The target is a putative nucleotidyltransferase from Cyanophyceae.

Target sequence: MIQSISSAQLASYRAHGQKREQERREYQLLRQQKGWFVARQSAQILKQEFRAKRVKLFGSMLYLKRIHRESDLDIAVEGLIDCQYFQAVTRLLDLSDLSVDLVQVEHINTKLLTIINQEGVDL

Starting nanobody (VHH), numbered sequentially rather than by an antibody scheme: QVQLQESGGGLVQAGGSLRLTCALSERLPDGFTVGWFRQPPGKEREFVASLSLRRGSTHYTDSVKGRFTISRDNAENTLYLQMNSLKTEDTAVYYCAARGGRYSEDPSLYFYWGQGTQVTVSS

All structures, and all judgments of whether a mutation strengthens, weakens or preserves binding, are computed rather than measured.

The first design carries R55E in the binder's CDR2, and its predicted bond with the target is about as strong as that of the starting nanobody. Neither molecule can be placed reliably on the target, so the charge reversal has no structural interpretation. The starting sequence remains the template, meaning the best design so far, on which each new one is built.

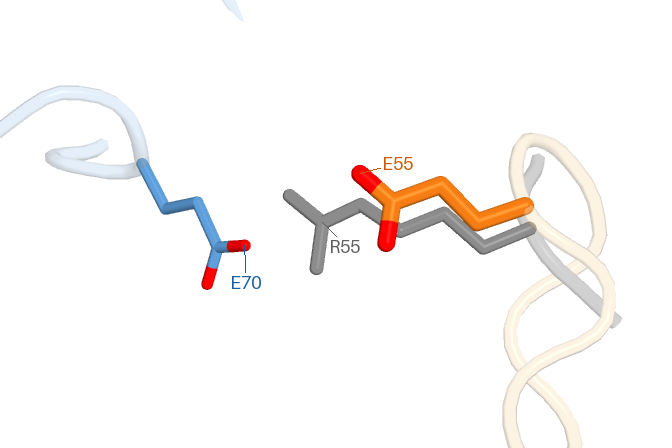
Close-up of R55E with target E70, showing the old side chain in gray, the new one in orange and the target in blue. The close-ups each come from a single predicted structure, whose polar contacts are dashed; the discussion ignores those that don't recur across predictions.

The next design combines E26T and F32H in CDR1 with S108Q in CDR3. Set against the template, it is a weaker predicted binder. Its position on the target is unresolved, and the loss cannot be assigned to any one mutation. None is kept.

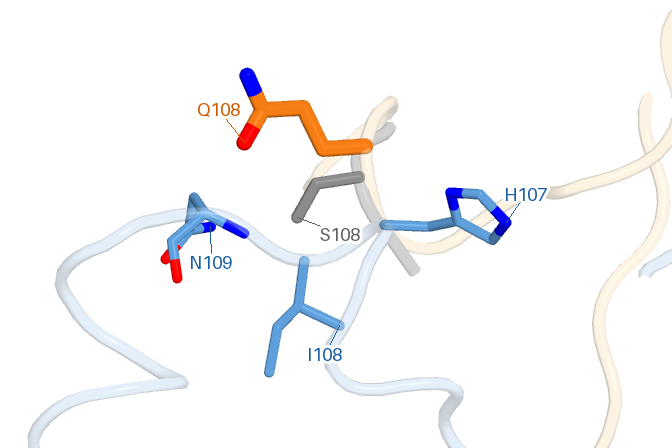
Close-up of S108Q with target H107, I108 and N109.

G31D, in CDR1, is predicted to disfavor complex formation. Aspartate adds a charge and restricts a backbone that glycine leaves flexible, but without a dependable model of the complex, neither effect can be tied to the loss. G31 stays.

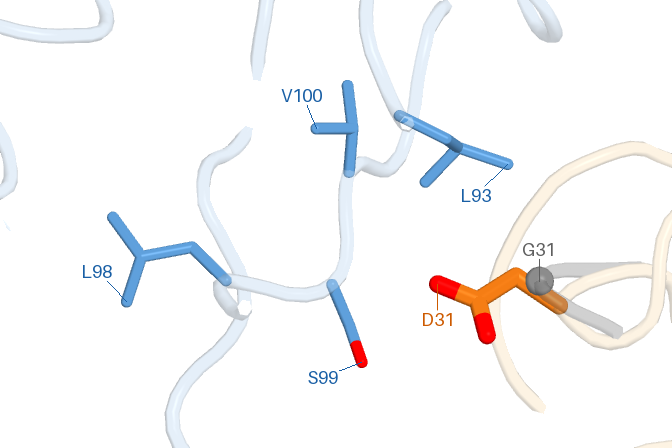
Close-up of G31D with target L93, L98, S99 and V100.

Benchmarked against the template, the R27M variant ranks about equally for predicted binding. This CDR1 mutation trades a positive charge for a flexible, nonpolar side chain, and the binding mode remains uncertain. The template is unchanged.

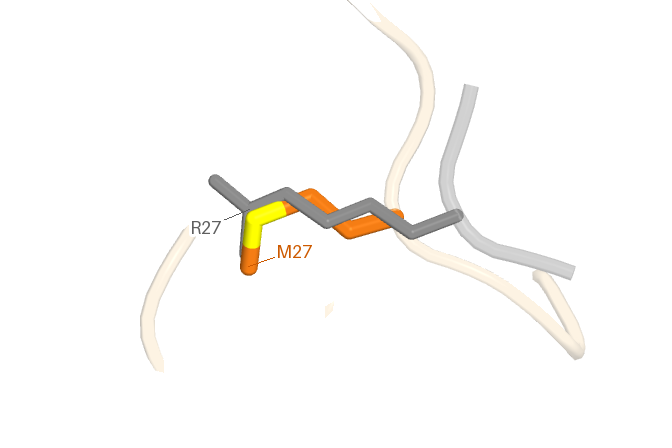
Close-up of R27M, with no target residue near enough to be drawn.

G101D, applied to the binder's CDR3, yields a looser predicted binder. The loop may tolerate the added charge or reduced flexibility poorly, although there are no trustworthy contacts to support either idea. The glycine is retained.

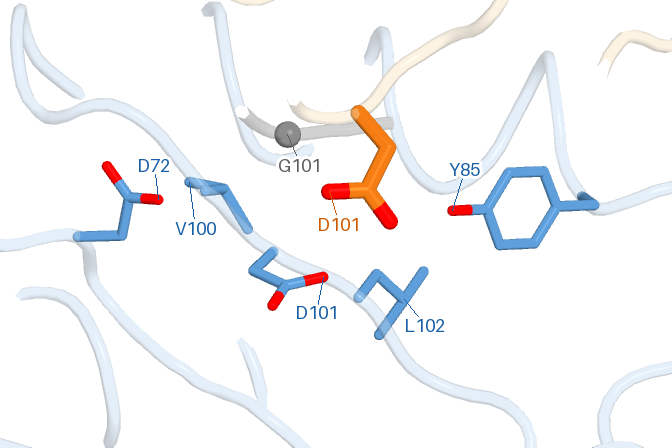
Close-up of G101D with target D72, Y85, V100, D101 and L102.

With R27F in CDR1 and G100K and F111I in CDR3, the binder's modelled grip on the target loosens. Together these mutations move a positive charge into CDR3 and an aromatic ring into CDR1. The complex is still poorly defined and the three effects cannot be separated, so all are dropped.

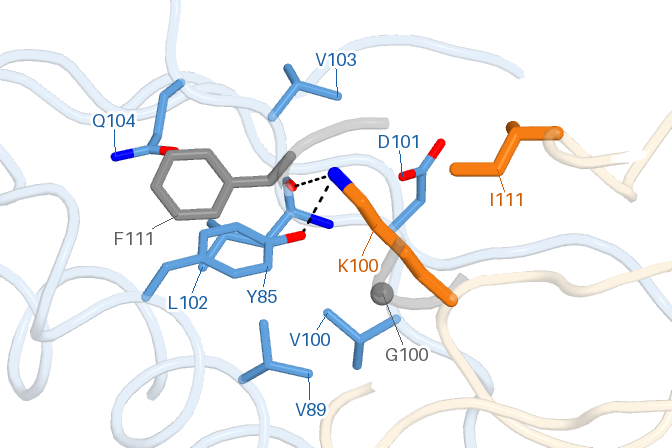
Close-up of G100K and F111I with target Y85, V89 and V100 through Q104.

In the Y112T variant, altered in CDR3, the predicted bond with the target is far stronger than in the template. For the first time the nanobody takes up a well-defined position, yet its T112 makes no persistent contact with the target. Direct contacts therefore do not explain the gain, which may instead reflect how CDR3 is arranged. This design becomes the template.

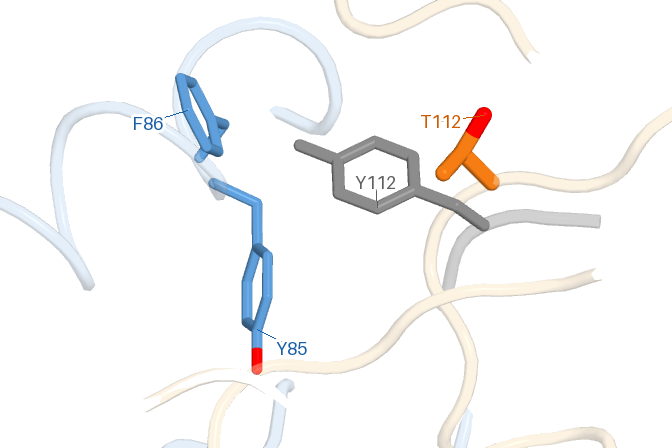
Close-up of Y112T with target Y85 and F86.

The G100W variant, set against the new template, is expected to be a much weaker binder. In the template, the backbone of CDR3 residue G100 forms a hydrogen bond with target Y85, whereas with tryptophan no reliable complex emerges. A backbone lying this close to the target probably leaves little room for an indole ring, and G100 is kept.

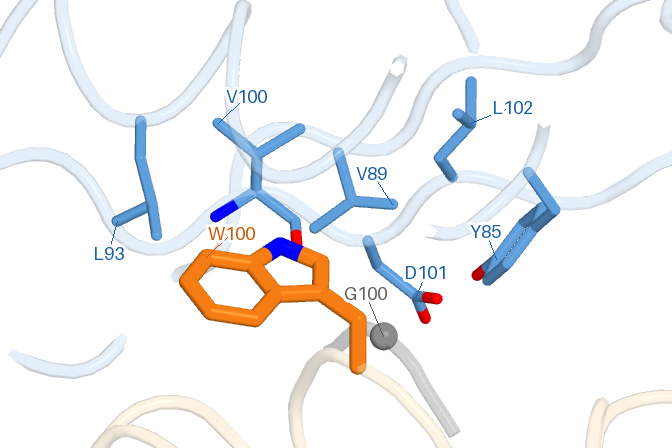
Close-up of G100W with target Y85, V89, L93 and V100 through L102.

G31L is predicted to strongly disfavor complex formation. Binder G31 only grazes target L93. Leucine could in principle extend that into a hydrophobic contact, but the defined binding mode is lost instead. As aspartate also fares poorly here, the position may need glycine's small size or backbone freedom, and the template retains it.

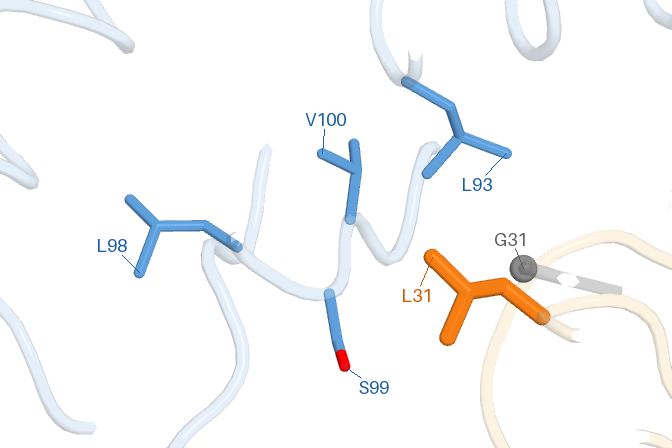
Close-up of G31L with target L93, L98, S99 and V100.

Benchmarked against the template, the R102P variant ranks far lower for predicted binding. R102, in CDR3, forms salt bridges with target D72, D74 and D101 and also rests against D72 and D101. The proline variant has no settled placement. Proline cannot pair with this acidic cluster and also constrains the backbone, and either effect could contribute. The mutation is discarded.

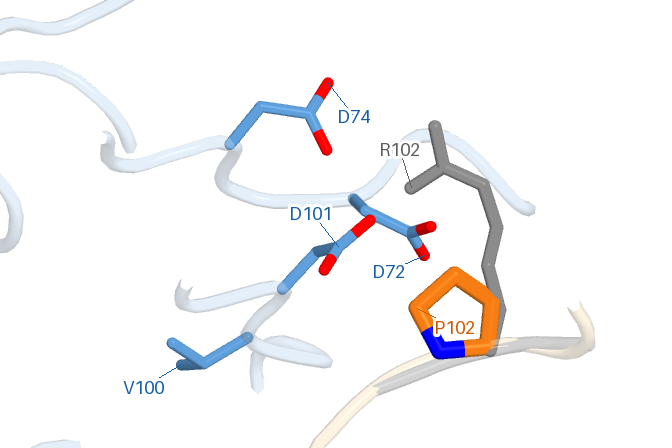
Close-up of R102P with target D72, D74, V100 and D101.

T33S in CDR1, applied together with L109I and F111V in CDR3, yields a tighter predicted binder. Binder residue 33 has no lasting target contact in either form. I109 lies against target V103 and I108, as the leucine does, while V111 keeps the phenylalanine's contact with target Y85 but not that with F86.

Elsewhere, binder G100 gains a backbone-to-backbone hydrogen bond with target L102, and binder R102 gains a backbone hydrogen bond to target D101. The reshaped hydrophobic side chains may let CDR3 settle closer to this target strand, although no single mutation can be credited. All three enter the template.

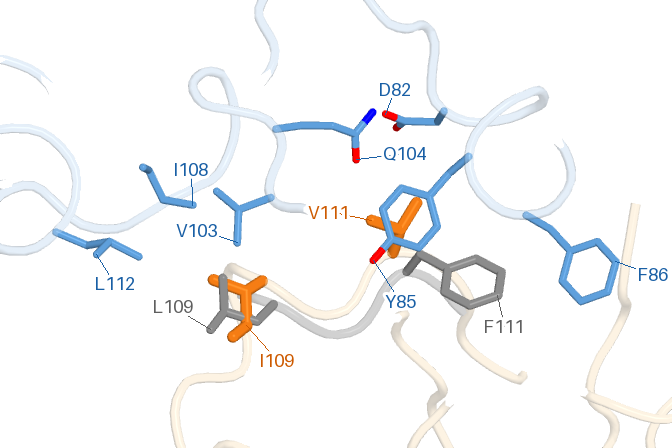
Close-up of L109I and F111V with target D82, Y85, F86, V103, Q104 and I108.

The modelled grip of the G31R variant loosens sharply. The template's glycine lightly brushes target L93 and V100, and with arginine the nanobody can no longer be positioned with confidence. Acidic, aliphatic and basic replacements have now all ranked lower, which suggests a constraint of space or loop geometry more than of charge. The mutation is not kept.

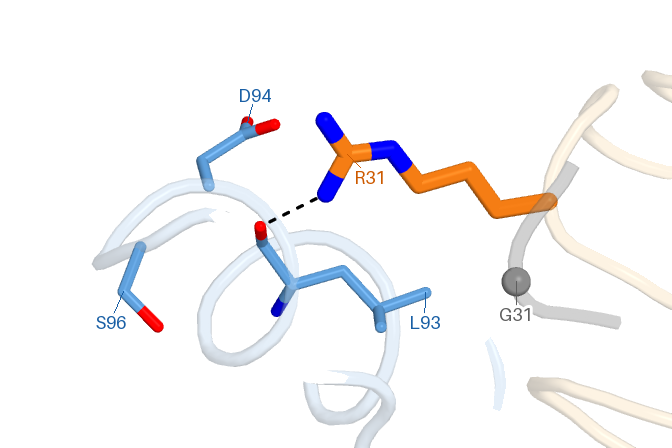
Close-up of G31R with target L93, D94 and S96.

In the R102Q variant, the computed bond with the target is far weaker than in the template. Glutamine still lies against target D72 and hydrogen bonds to it, but the salt bridges to D72, D74 and D101 disappear, along with the backbone hydrogen bond to D101. Binder G100 also loses its backbone pairing with target L102, and a new contact between binder R55 and target E70 does not compensate. Since a long, polar, neutral residue falls short just as proline does, the positive charge probably matters. R102 stays.

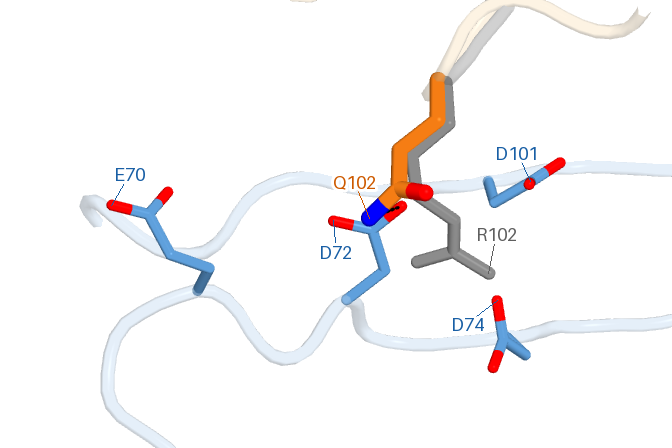
Close-up of R102Q with target E70, D72, D74 and D101.

The T112Y variant, which restores the starting residue, is a stronger predicted binder than the template. Whereas threonine has no stable partner, tyrosine hydrogen bonds to the backbone of target D82 and F86 and sets its ring against target Y85 and F86. Binder S108 also gains a contact with target N109. An aromatic ring bearing a hydroxyl suits a helix that offers both aromatic side chains and polar backbone groups.

Removing this same tyrosine is strongly favorable in the starting sequence, and the two backgrounds differ only by T33S, L109I and F111V. One possibility is that the smaller neighbor at binder position 111 lets the tyrosine fit, but no design isolates that effect. Y112 is carried forward.

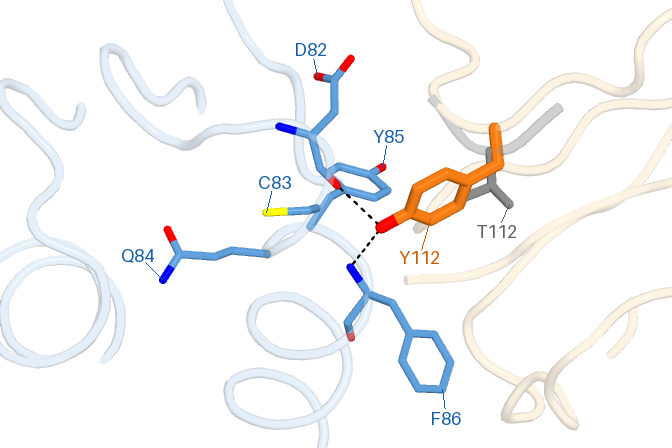
Close-up of T112Y with target D82 through F86.

Y112D is expected to disfavor complex formation by a large margin. Aspartate only skims target Y85 and F86 and makes neither of the tyrosine's hydrogen bonds. The pairing of binder G100 with target L102 is lost too, as is the contact of binder S108 with target N109. A short, charged side chain probably covers the aromatic patch poorly and may be repelled by target D82. The template keeps Y112.

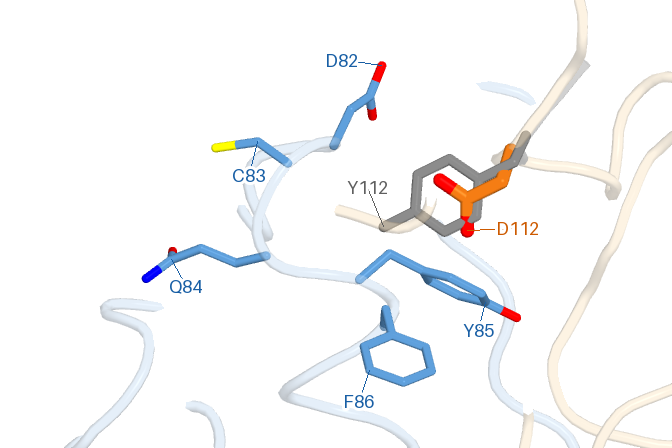
Close-up of Y112D with target D82 through F86.

G31W, applied to this template, yields a far looser binder in the prediction. Glycine's glancing contacts with target L93 and V100 give way to a complex with no dependable geometry. This agrees with the other replacements at binder position 31 and suggests that the nearby hydrophobic surface is not a pocket that can be filled from here. The glycine remains.

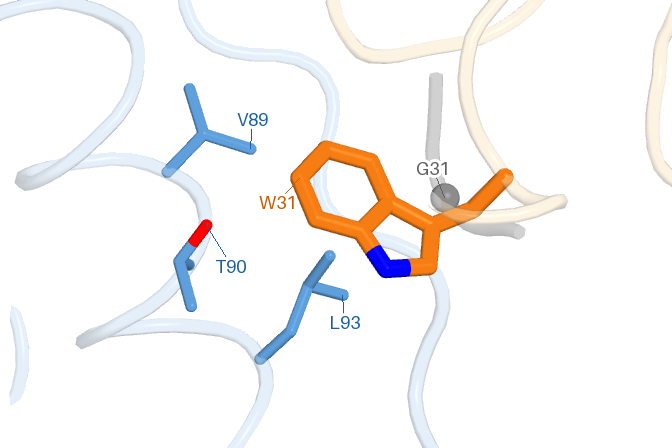
Close-up of G31W with target V89, T90 and L93.

The predicted grip of the R54K variant, altered in CDR2, neither tightens nor loosens appreciably. Lysine hydrogen bonds to target S99 just as arginine does, so either long, basic donor appears to serve. The template retains R54.

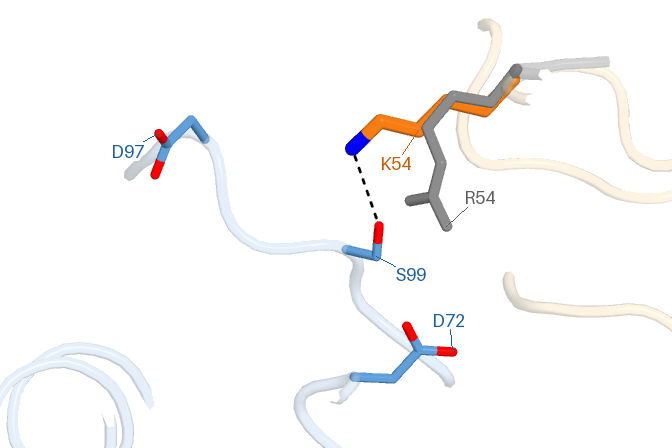
Close-up of R54K with target D72, D97 and S99.

In the Y103N variant, altered in CDR3, the predicted bond with the target is stronger than in the template. Neither tyrosine nor asparagine engages the target consistently, but binder R102 gains close contact with target D101, and binder I109 regains contact with target V103. The benefit is thus probably indirect, with the smaller, polar residue perhaps allowing the loop to sit more favorably. Y103N is kept.

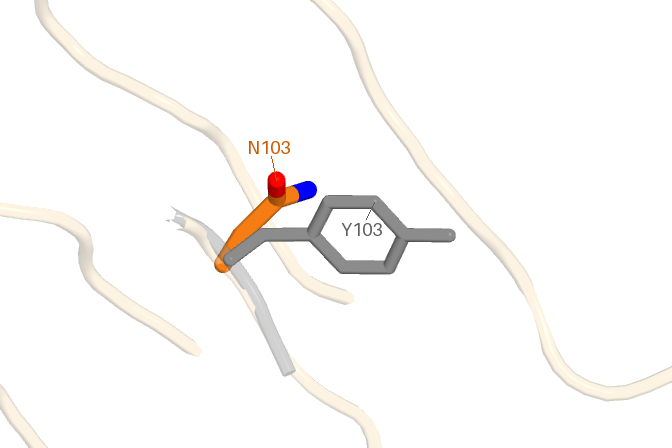
Close-up of Y103N, with no target residue near enough to be drawn.

The best design overall carries T33S, Y103N, L109I and F111V. It ranks far above the starting nanobody for predicted binding, and its interface is modelled with confidence.

Final sequence: QVQLQESGGGLVQAGGSLRLTCALSERLPDGFSVGWFRQPPGKEREFVASLSLRRGSTHYTDSVKGRFTISRDNAENTLYLQMNSLKTEDTAVYYCAARGGRNSEDPSIYVYWGQGTQVTVSS

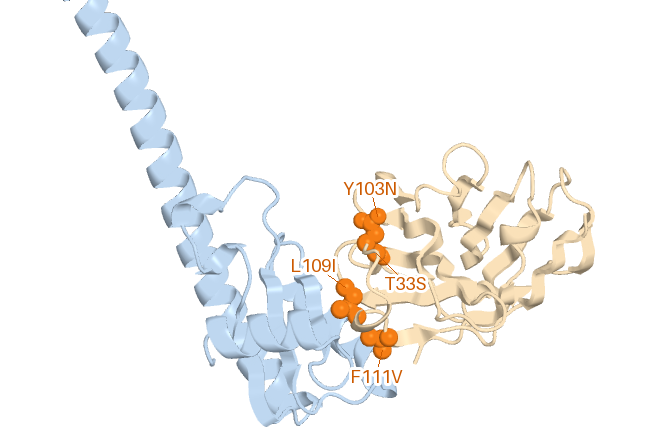
The whole final complex, with the target in pale blue, the binder in pale orange and the side chains that differ from the start as orange spheres.

For this target, the predictions favor a binder whose CDR3 pairs positive charge with an acidic cluster and nonpolar surface with an aromatic helix. Arginine at binder position 102 bridges target D72, D74 and D101, supported by salt bridges from binder R55 to target D72 and from binder R99 to target D101. Glycine at binder position 100 bonds through its backbone to target Y85 and L102. On the helix, tyrosine is favored at binder position 112 when S33, I109 and V111 accompany it, and both V111 and Y112 lie against target D82 and Y85.

Around this core, the binder's hydrophobic V2, L28, P29 and F32 gather at target F86, its I109 meets target V103, and its polar D106 and S108 hydrogen bond to target N109, although none of these positions is tested alone. Binder position 54 accepts arginine or lysine, and position 103 does better with asparagine than with tyrosine.

The predictions argue against removing the charge at binder position 102, adding bulk at 100, replacing the glycine at 31, or placing aspartate at 112 or, on evidence from the starting sequence alone, at 101. They also favor retesting a position once its neighbors change, because the preference between threonine and tyrosine at 112 reverses with the surrounding sequence.